Engineer: How can a nanobody grip a site where nonpolar side chains lie among charged groups and exposed backbone, which are costly to bury without partners? The target is an MPN domain-containing protein.

Target sequence: MVQMKQEFIEEMVAHAKADLPNECCGILAGPDGKVMKVYRMSNVEASPFRFVMDPGELVQIDTEAGENGWELLAIYHSHTRSEAYPSDTDVRIAGGTAGLWPDVRYVLVSLMDMDDPSVRIFDITNDVVTEEPLEVV

Starting nanobody: QVQLQESGGGLVQAGGSLRLSCAASGYTSNILFMGWYRQAPGKEREFVAAILGEGSTRYADSVKGRFTISRDNAKNTVYLQMNSLKPEDTAVYYCAANKLVRGDFVNYWGQGTQVTVSS

A model of the two together, with the target as the first chain:
């Protein structure tokens, strides 16, 4: 289970708003399922409809997290006009990196309601989407 | 396209060592990681080890402390040093390169090299 303080949810929402009209993406990292840092990433697609992580940035984040004794806990991205639920494209993207990070979770930030952003967390394994509780600590 | 060629497999007694090599050729830009997976008869392919660019290494729990992955950037070659081999390590070992292609991370695979550990 991924656990985080409210400040990290607020950081992801702030990132999502800052990147409008494009989808944002990033990494949550920390030890033992506890988020210690939000890493904002560039969306190399620069698209309001999908996200693409930069492989160089991902390598840098993984290296820094490892130096702190942390693991990559979740990949997050935003939906600019739709609900916080993985699209077919999101499931395909998850499949592309699952071989290296099989335990990583997927966090969706929806800005469909700008005054009440939605944040949901999912396991995506073998194309099966399972929602999990978001544990705020 | 990336082409991967493994070498170094073979038969070894338990407790022995082998070193696998994987040479990459072709278009090697935008690689996220290179690494090794293995498949024993009747089982699914499983992760063994990976190296991410110039960055961190990752290992399956079953091989930590016994296997070491490394890379020679000048040769575009990744190595897997396998020490303290056990019969459970018997499998076809596949080199993998994961690369960003048109917005997706795509796995490229070698043809595999057999590793057999006798008791």
């Amino acid at each position: 289970m991924v656990q985080m303080k409210q400040e990290f949810i607020e950081e992801m929402v702030a990132h999502a708003k800052a990147d409008l009209p494009n989808e944002c993406c990033g990494i949550l990292a920390g030890p033992d399922g506890k988020v210690m840092k939000v890493y904002r990433m560039s969306n190399v697609e620069a698209s309001p409809f999908r996200f693409v992580m930069d492989p160089g940035e991902l390598v840098q984040i993984d290296t820094e997290a490892g130096e702190n004794g942390w693991e990559l806990l979740a990949i997050y991205h935003s939906h600019t006009r739709s609900e916080a639920y993985p699209s077919d494209t999101d499931v395909r993207i998850a499949g592309g990196t699952a071989g290296l990070w099989p335990d990583v979770r997927y966090v969706l930030v929806s800005l469909m309601d700008m005054d009440d952003p939605s944040v949901r967390i999912f396991d995506i394994t073998n194309d099966v989407v399972t929602e999990e509780p978001l544990e705020v600590v | 396209q990336v082409q991967l060629q493994e070498s170094g497999g073979g038969l070894v007694q338990a407790g022995g060592s082998l070193r696998l090599s994987c040479a990459a050729s072709g278009y090697t830009s935008n690689i996220l990681f290179m690494g090794w997976y293995r498949q024993a008869p009747g089982k699914e392919r499983e992760f063994v080890a990976a190296i991410l660019g110039e960055g961190s290494t990752r290992y399956a729990d079953s091989v930590k402390g016994r296997f070491t992955i490394s890379r020679d950037n000048a040769k575009n070659t990744v190595y897997l040093q396998m020490n303290s081999l056990k019969p459970e390590d018997t499998a076809v070992y596949y080199c993998a390169a994961n690369k960003l292609v048109r917005g997706d991370f795509v796995n490229y695979w070698g043809q595999g090299t057999q590793v057999t550990v006798s008791s």

Analyst: All structures and outcomes here are computed predictions, with no experimental confirmation. Numbering runs sequentially along each chain, without an antibody scheme.

Engineer: What does S56N+G103N+F105Y do to the starting design?

Analyst: It is predicted to be neutral, so the start remains the running best. In CDR2, N56 keeps the hydrogen bond to target D62 and adds target T63. In CDR3, N103 preserves a backbone bond to target R50, while Y105 trades some packing for a bond to the target's M53 backbone. Gains and losses may cancel.

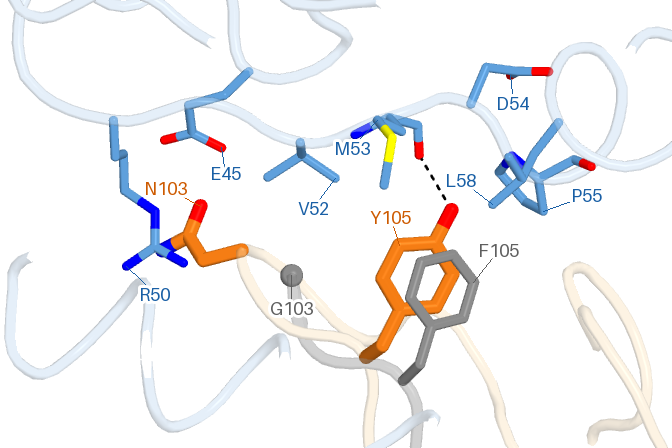
F105Y and G103N near target R50, M53 and P55, with old side chains gray, new ones orange and target residues blue. Only one of the repeated predictions is pictured each time, with dashes for its possible hydrogen bonds; some don't hold up in repeat predictions, and the text doesn't count them.

Engineer: And S29F+T57K+D104E?

Analyst: This mutant is predicted to improve binding and becomes the running best. Binder positions 29 and 57 make no lasting contact before or after. E104 in CDR3 keeps aspartate's salt bridge to target R92 but loses that to target R50, so the contacts leave the gain unexplained.

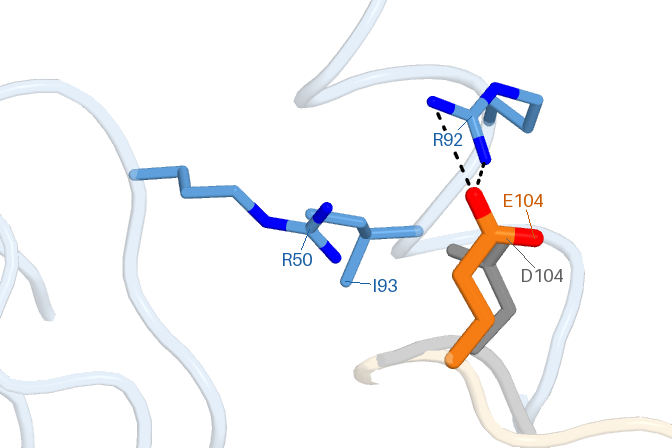
D104E beside target R50, R92 and I93.

Engineer: What about L32Y+G55T+E104W?

Analyst: It is predicted to be severely damaging and is dropped, with no reliable bound arrangement. In the running best, L32 of CDR1 lies against target P55, L58 and W101. Tyrosine may crowd that patch, and tryptophan cannot form the salt bridge to target R92.

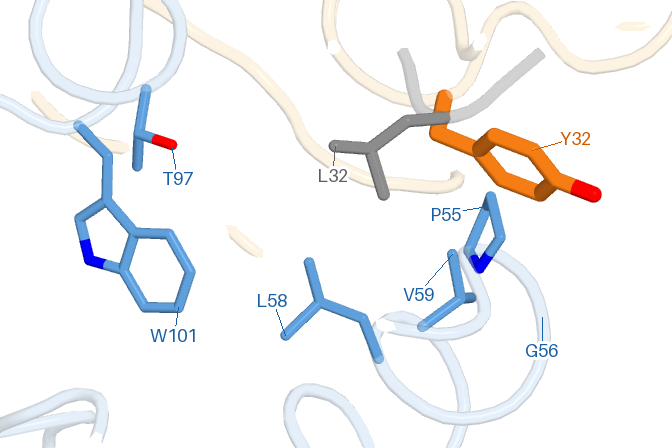
L32Y among target P55, L58 and W101.

Engineer: How does L32N+R102L+G103P fare?

Analyst: Predicted binding is greatly impaired, and the running best stays. The mutant cannot be placed with confidence. Asparagine may suit leucine's nonpolar surroundings poorly, while proline could distort the binder backbone that bonds to target R50.

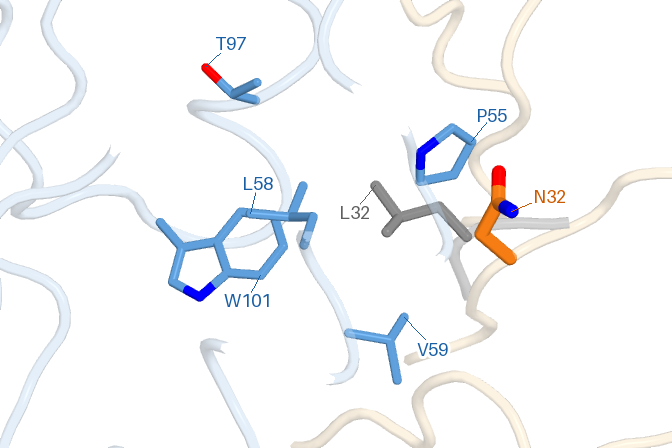
L32N near target P55, L58 and W101.

Engineer: What happens with R102D+F105Y?

Analyst: The pair is predicted to be tolerated, without gain, and is not kept. Binder R102 only grazes target R50, and aspartate makes no steady contact. Y105 still meets target P55 and T97, and hydrogen-bonds to the target's M53 backbone, which may offset burying its hydroxyl.

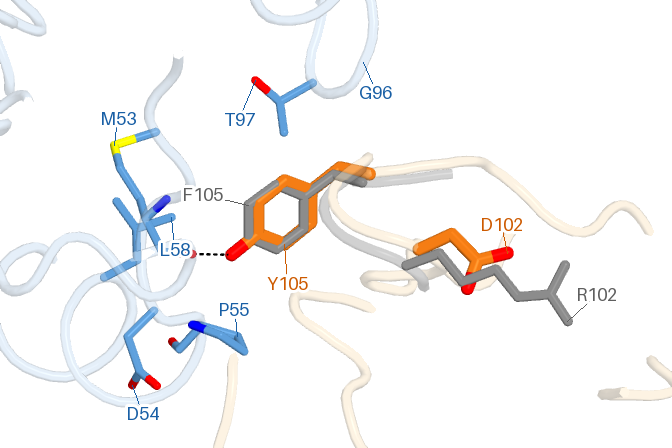
F105Y and R102D, with target M53, P55 and T97.

Engineer: And L32V+G53R+E104V?

Analyst: That is predicted to be highly deleterious and is discarded. No dependable pose emerges, so the causes are uncertain. Valine shortens binder residue 32 and removes the charge at 104, while arginine adds bulk where CDR2's glycine skims target V59.

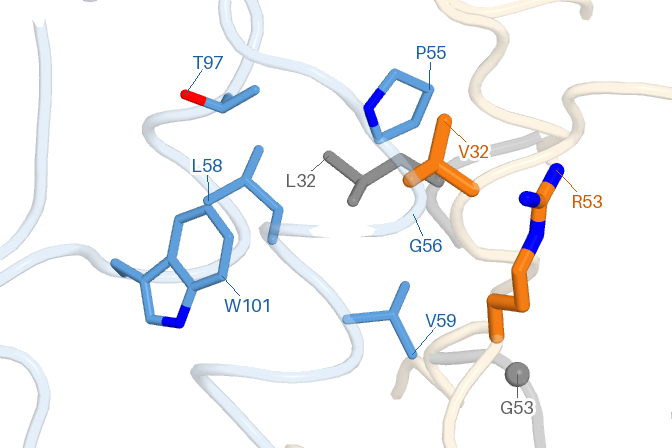
L32V and G53R laid onto the earlier design's pose, near target P55, V59 and W101.

Engineer: What of G53A+G103Y+F105Y?

Analyst: It is predicted to impair binding sharply, with no trustworthy pose, so nothing carries forward. Since F105Y is tolerated in other combinations, suspicion falls on replacing the glycines, which may allow close approach or backbone turns near target V59 and R50.

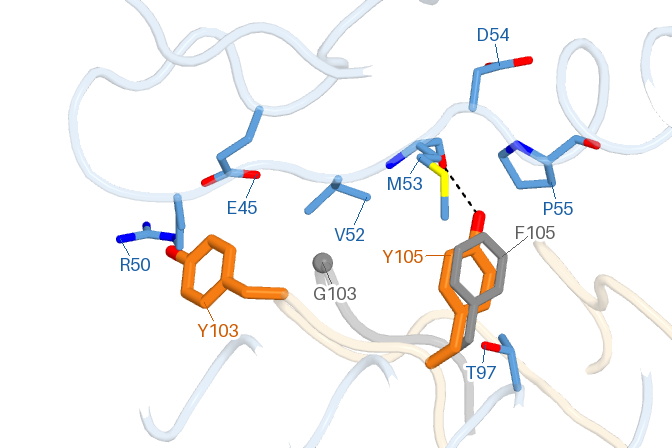
F105Y and G103Y near target R50, M53 and P55.

Engineer: How about L52M+N98L+L100I?

Analyst: Predicted to be advantageous, this becomes the running best. The pose shifts, and CDR2's residue 52 leaves target L100 and W101 for L72 while staying against D62. In CDR3, L98 gives up asparagine's bond to the target's G96 backbone, and I100 keeps target P55 but loses V52. Binder F33 gains target W101, and framework Y37 bonds to the target's G99 backbone. No single mutation can take the credit.

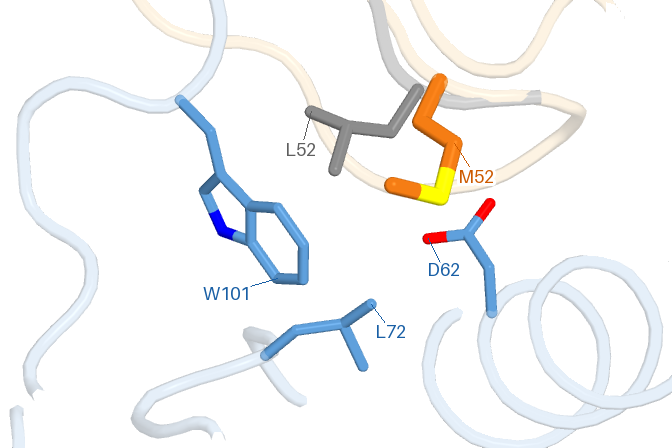
L52M near target D62, L72 and W101, with the old binder laid onto the new pose.

Engineer: What does M52L+I100L give?

Analyst: A large predicted impairment, so the running best stands. Binder residue 52 loses target L72 but retains D62, and residue 100 touches target P55 either way. These modest contact changes neither explain the size of the drop nor separate the mutations.

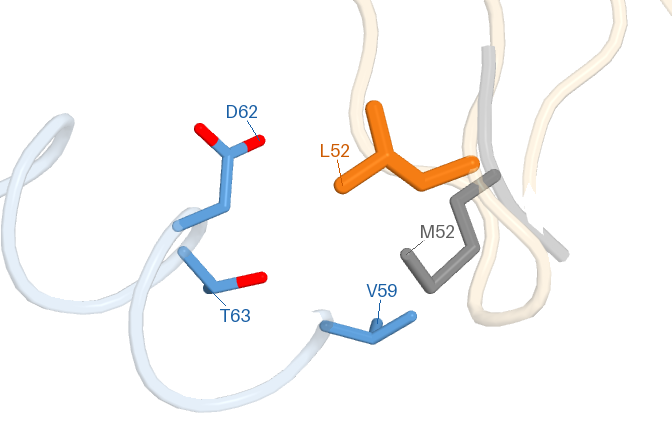
M52L near target V59, D62 and T63, with the old binder laid onto the new pose.

Engineer: And F33Y+G55K+I100F?

Analyst: This mutant is predicted to be very damaging and is set aside. Y33 in CDR1 adds a hydrogen bond to target D62, K55 brushes target T63, and F100 reaches target V52. However, the pose shifts, parting binder A50 from target L100 and binder M52 from target L72. The larger side chains may disturb the overall fit.

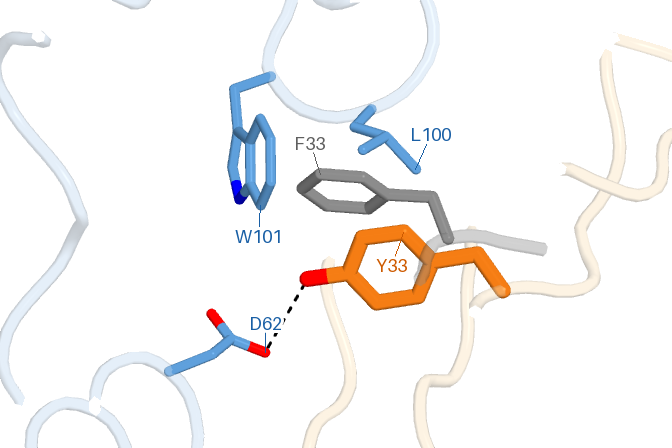
F33Y beside target D62, L100 and W101.

Engineer: What comes of G55H+L98N?

Analyst: It is predicted to be beneficial, and both mutations are kept. Histidine rests against target D62 and G66, which glycine hardly reaches, and the restored N98 turns a glancing contact with target L100 into packing. Fuller coverage of the target's helix may help, though either mutation could be responsible.

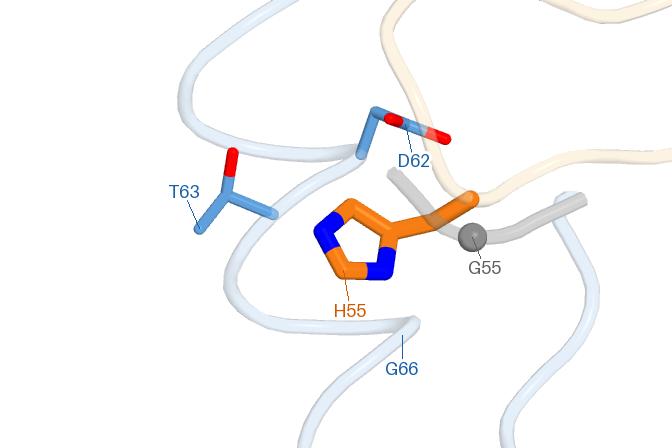
G55H beside target D62, T63 and G66.

Engineer: What about F33Y alone?

Analyst: It is predicted to be strongly deleterious and is not adopted. The ring still meets target L100 and W101, while binder H55 loses its packing against target D62. The contacts reveal little else, but the only chemical difference is a hydroxyl, which may be costly to accommodate here.

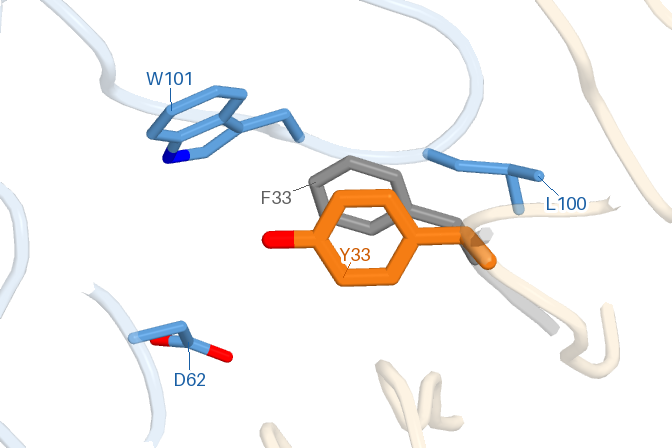
F33Y with target D62, L100 and W101.

Engineer: And F33N+G53D+S56T?

Analyst: Heavy damage is predicted, with no credible pose, and the running best holds. Asparagine removes the ring that covers target L100 and W101, and aspartate may repel target D62. Threonine's extra methyl could also disturb the hydrogen bonds that serine makes to that residue.

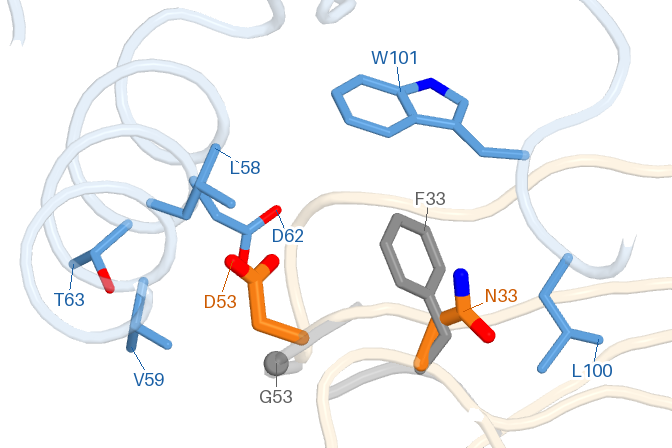
F33N and G53D laid onto the earlier design's pose, near target D62, L100 and W101.

Engineer: How does H55F+R102D+E104D do?

Analyst: It is predicted to impair binding and is left behind. F55 still covers target D62 and G66. However, D102 loses arginine's backbone bond to target R50, and the shorter D104 keeps the salt bridge to target R92 but loses target I93. A looser CDR3 is a plausible cause.

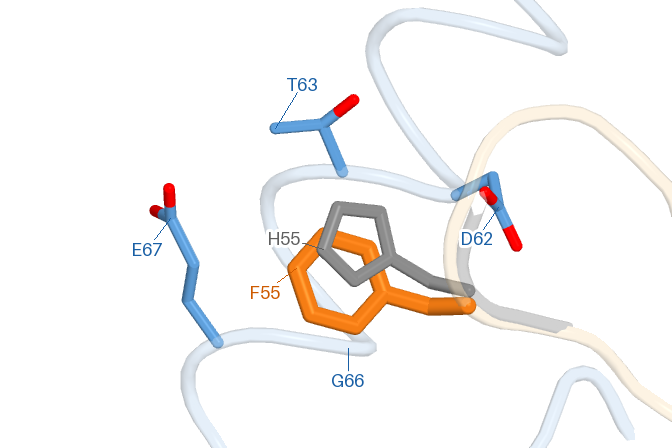
H55F beside target D62, T63 and G66.

Engineer: What does M52L do by itself?

Analyst: It is predicted to improve binding and is kept. Leucine trades target L72 for L58 while retaining D62. Binder R58 gains a bond to the target's L72 backbone, and binder F105 regains target M53. This suggests that the earlier M52L+I100L loss arises from I100L, or from the different residues then at binder positions 55 and 98.

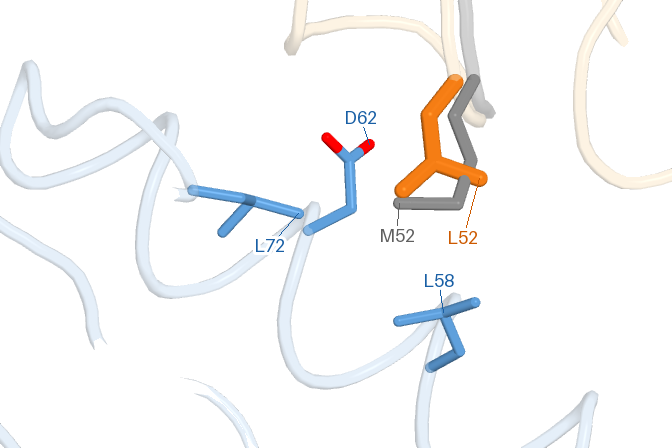
M52L among target L58, D62 and L72.

Engineer: Which design is best overall?

Analyst: That mutant, carrying S29F+G55H+T57K+L100I+D104E, is predicted to bind far better than the start.

Its sequence: QVQLQESGGGLVQAGGSLRLSCAASGYTFNILFMGWYRQAPGKEREFVAAILGEHSKRYADSVKGRFTISRDNAKNTVYLQMNSLKPEDTAVYYCAANKIVRGEFVNYWGQGTQVTVSS

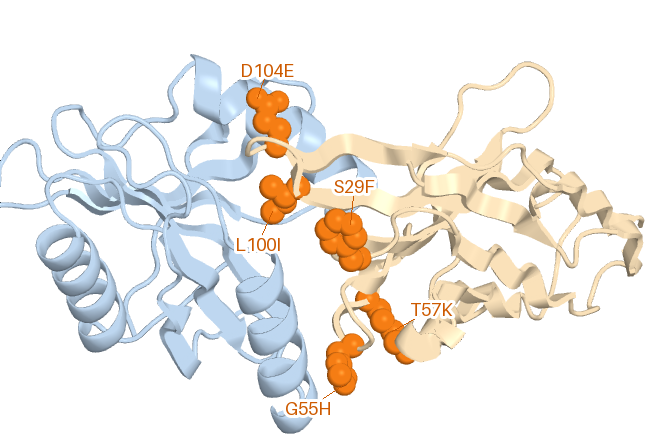
The whole final complex, with the target pale blue, the binder pale orange and side chains that differ from the start as orange spheres.

Engineer: So what does this target want from a binder?

Analyst: The predictions favor a nonpolar center, with binder F33 against target L100 and W101, and binder L32, I100 and F105 over the patch around target M53 and P55. Around target D62, they favor leucine at binder position 52, histidine at 55 and a small hydrogen-bond donor at 56. At the edges, binder Y37 and R58 bond to target backbone, and binder E104 pairs with target R92.

They most directly disfavor tyrosine at binder position 33. Replacing binder L32 or G53, or removing the acid at 104, also looks risky, although that evidence comes only from combined mutations.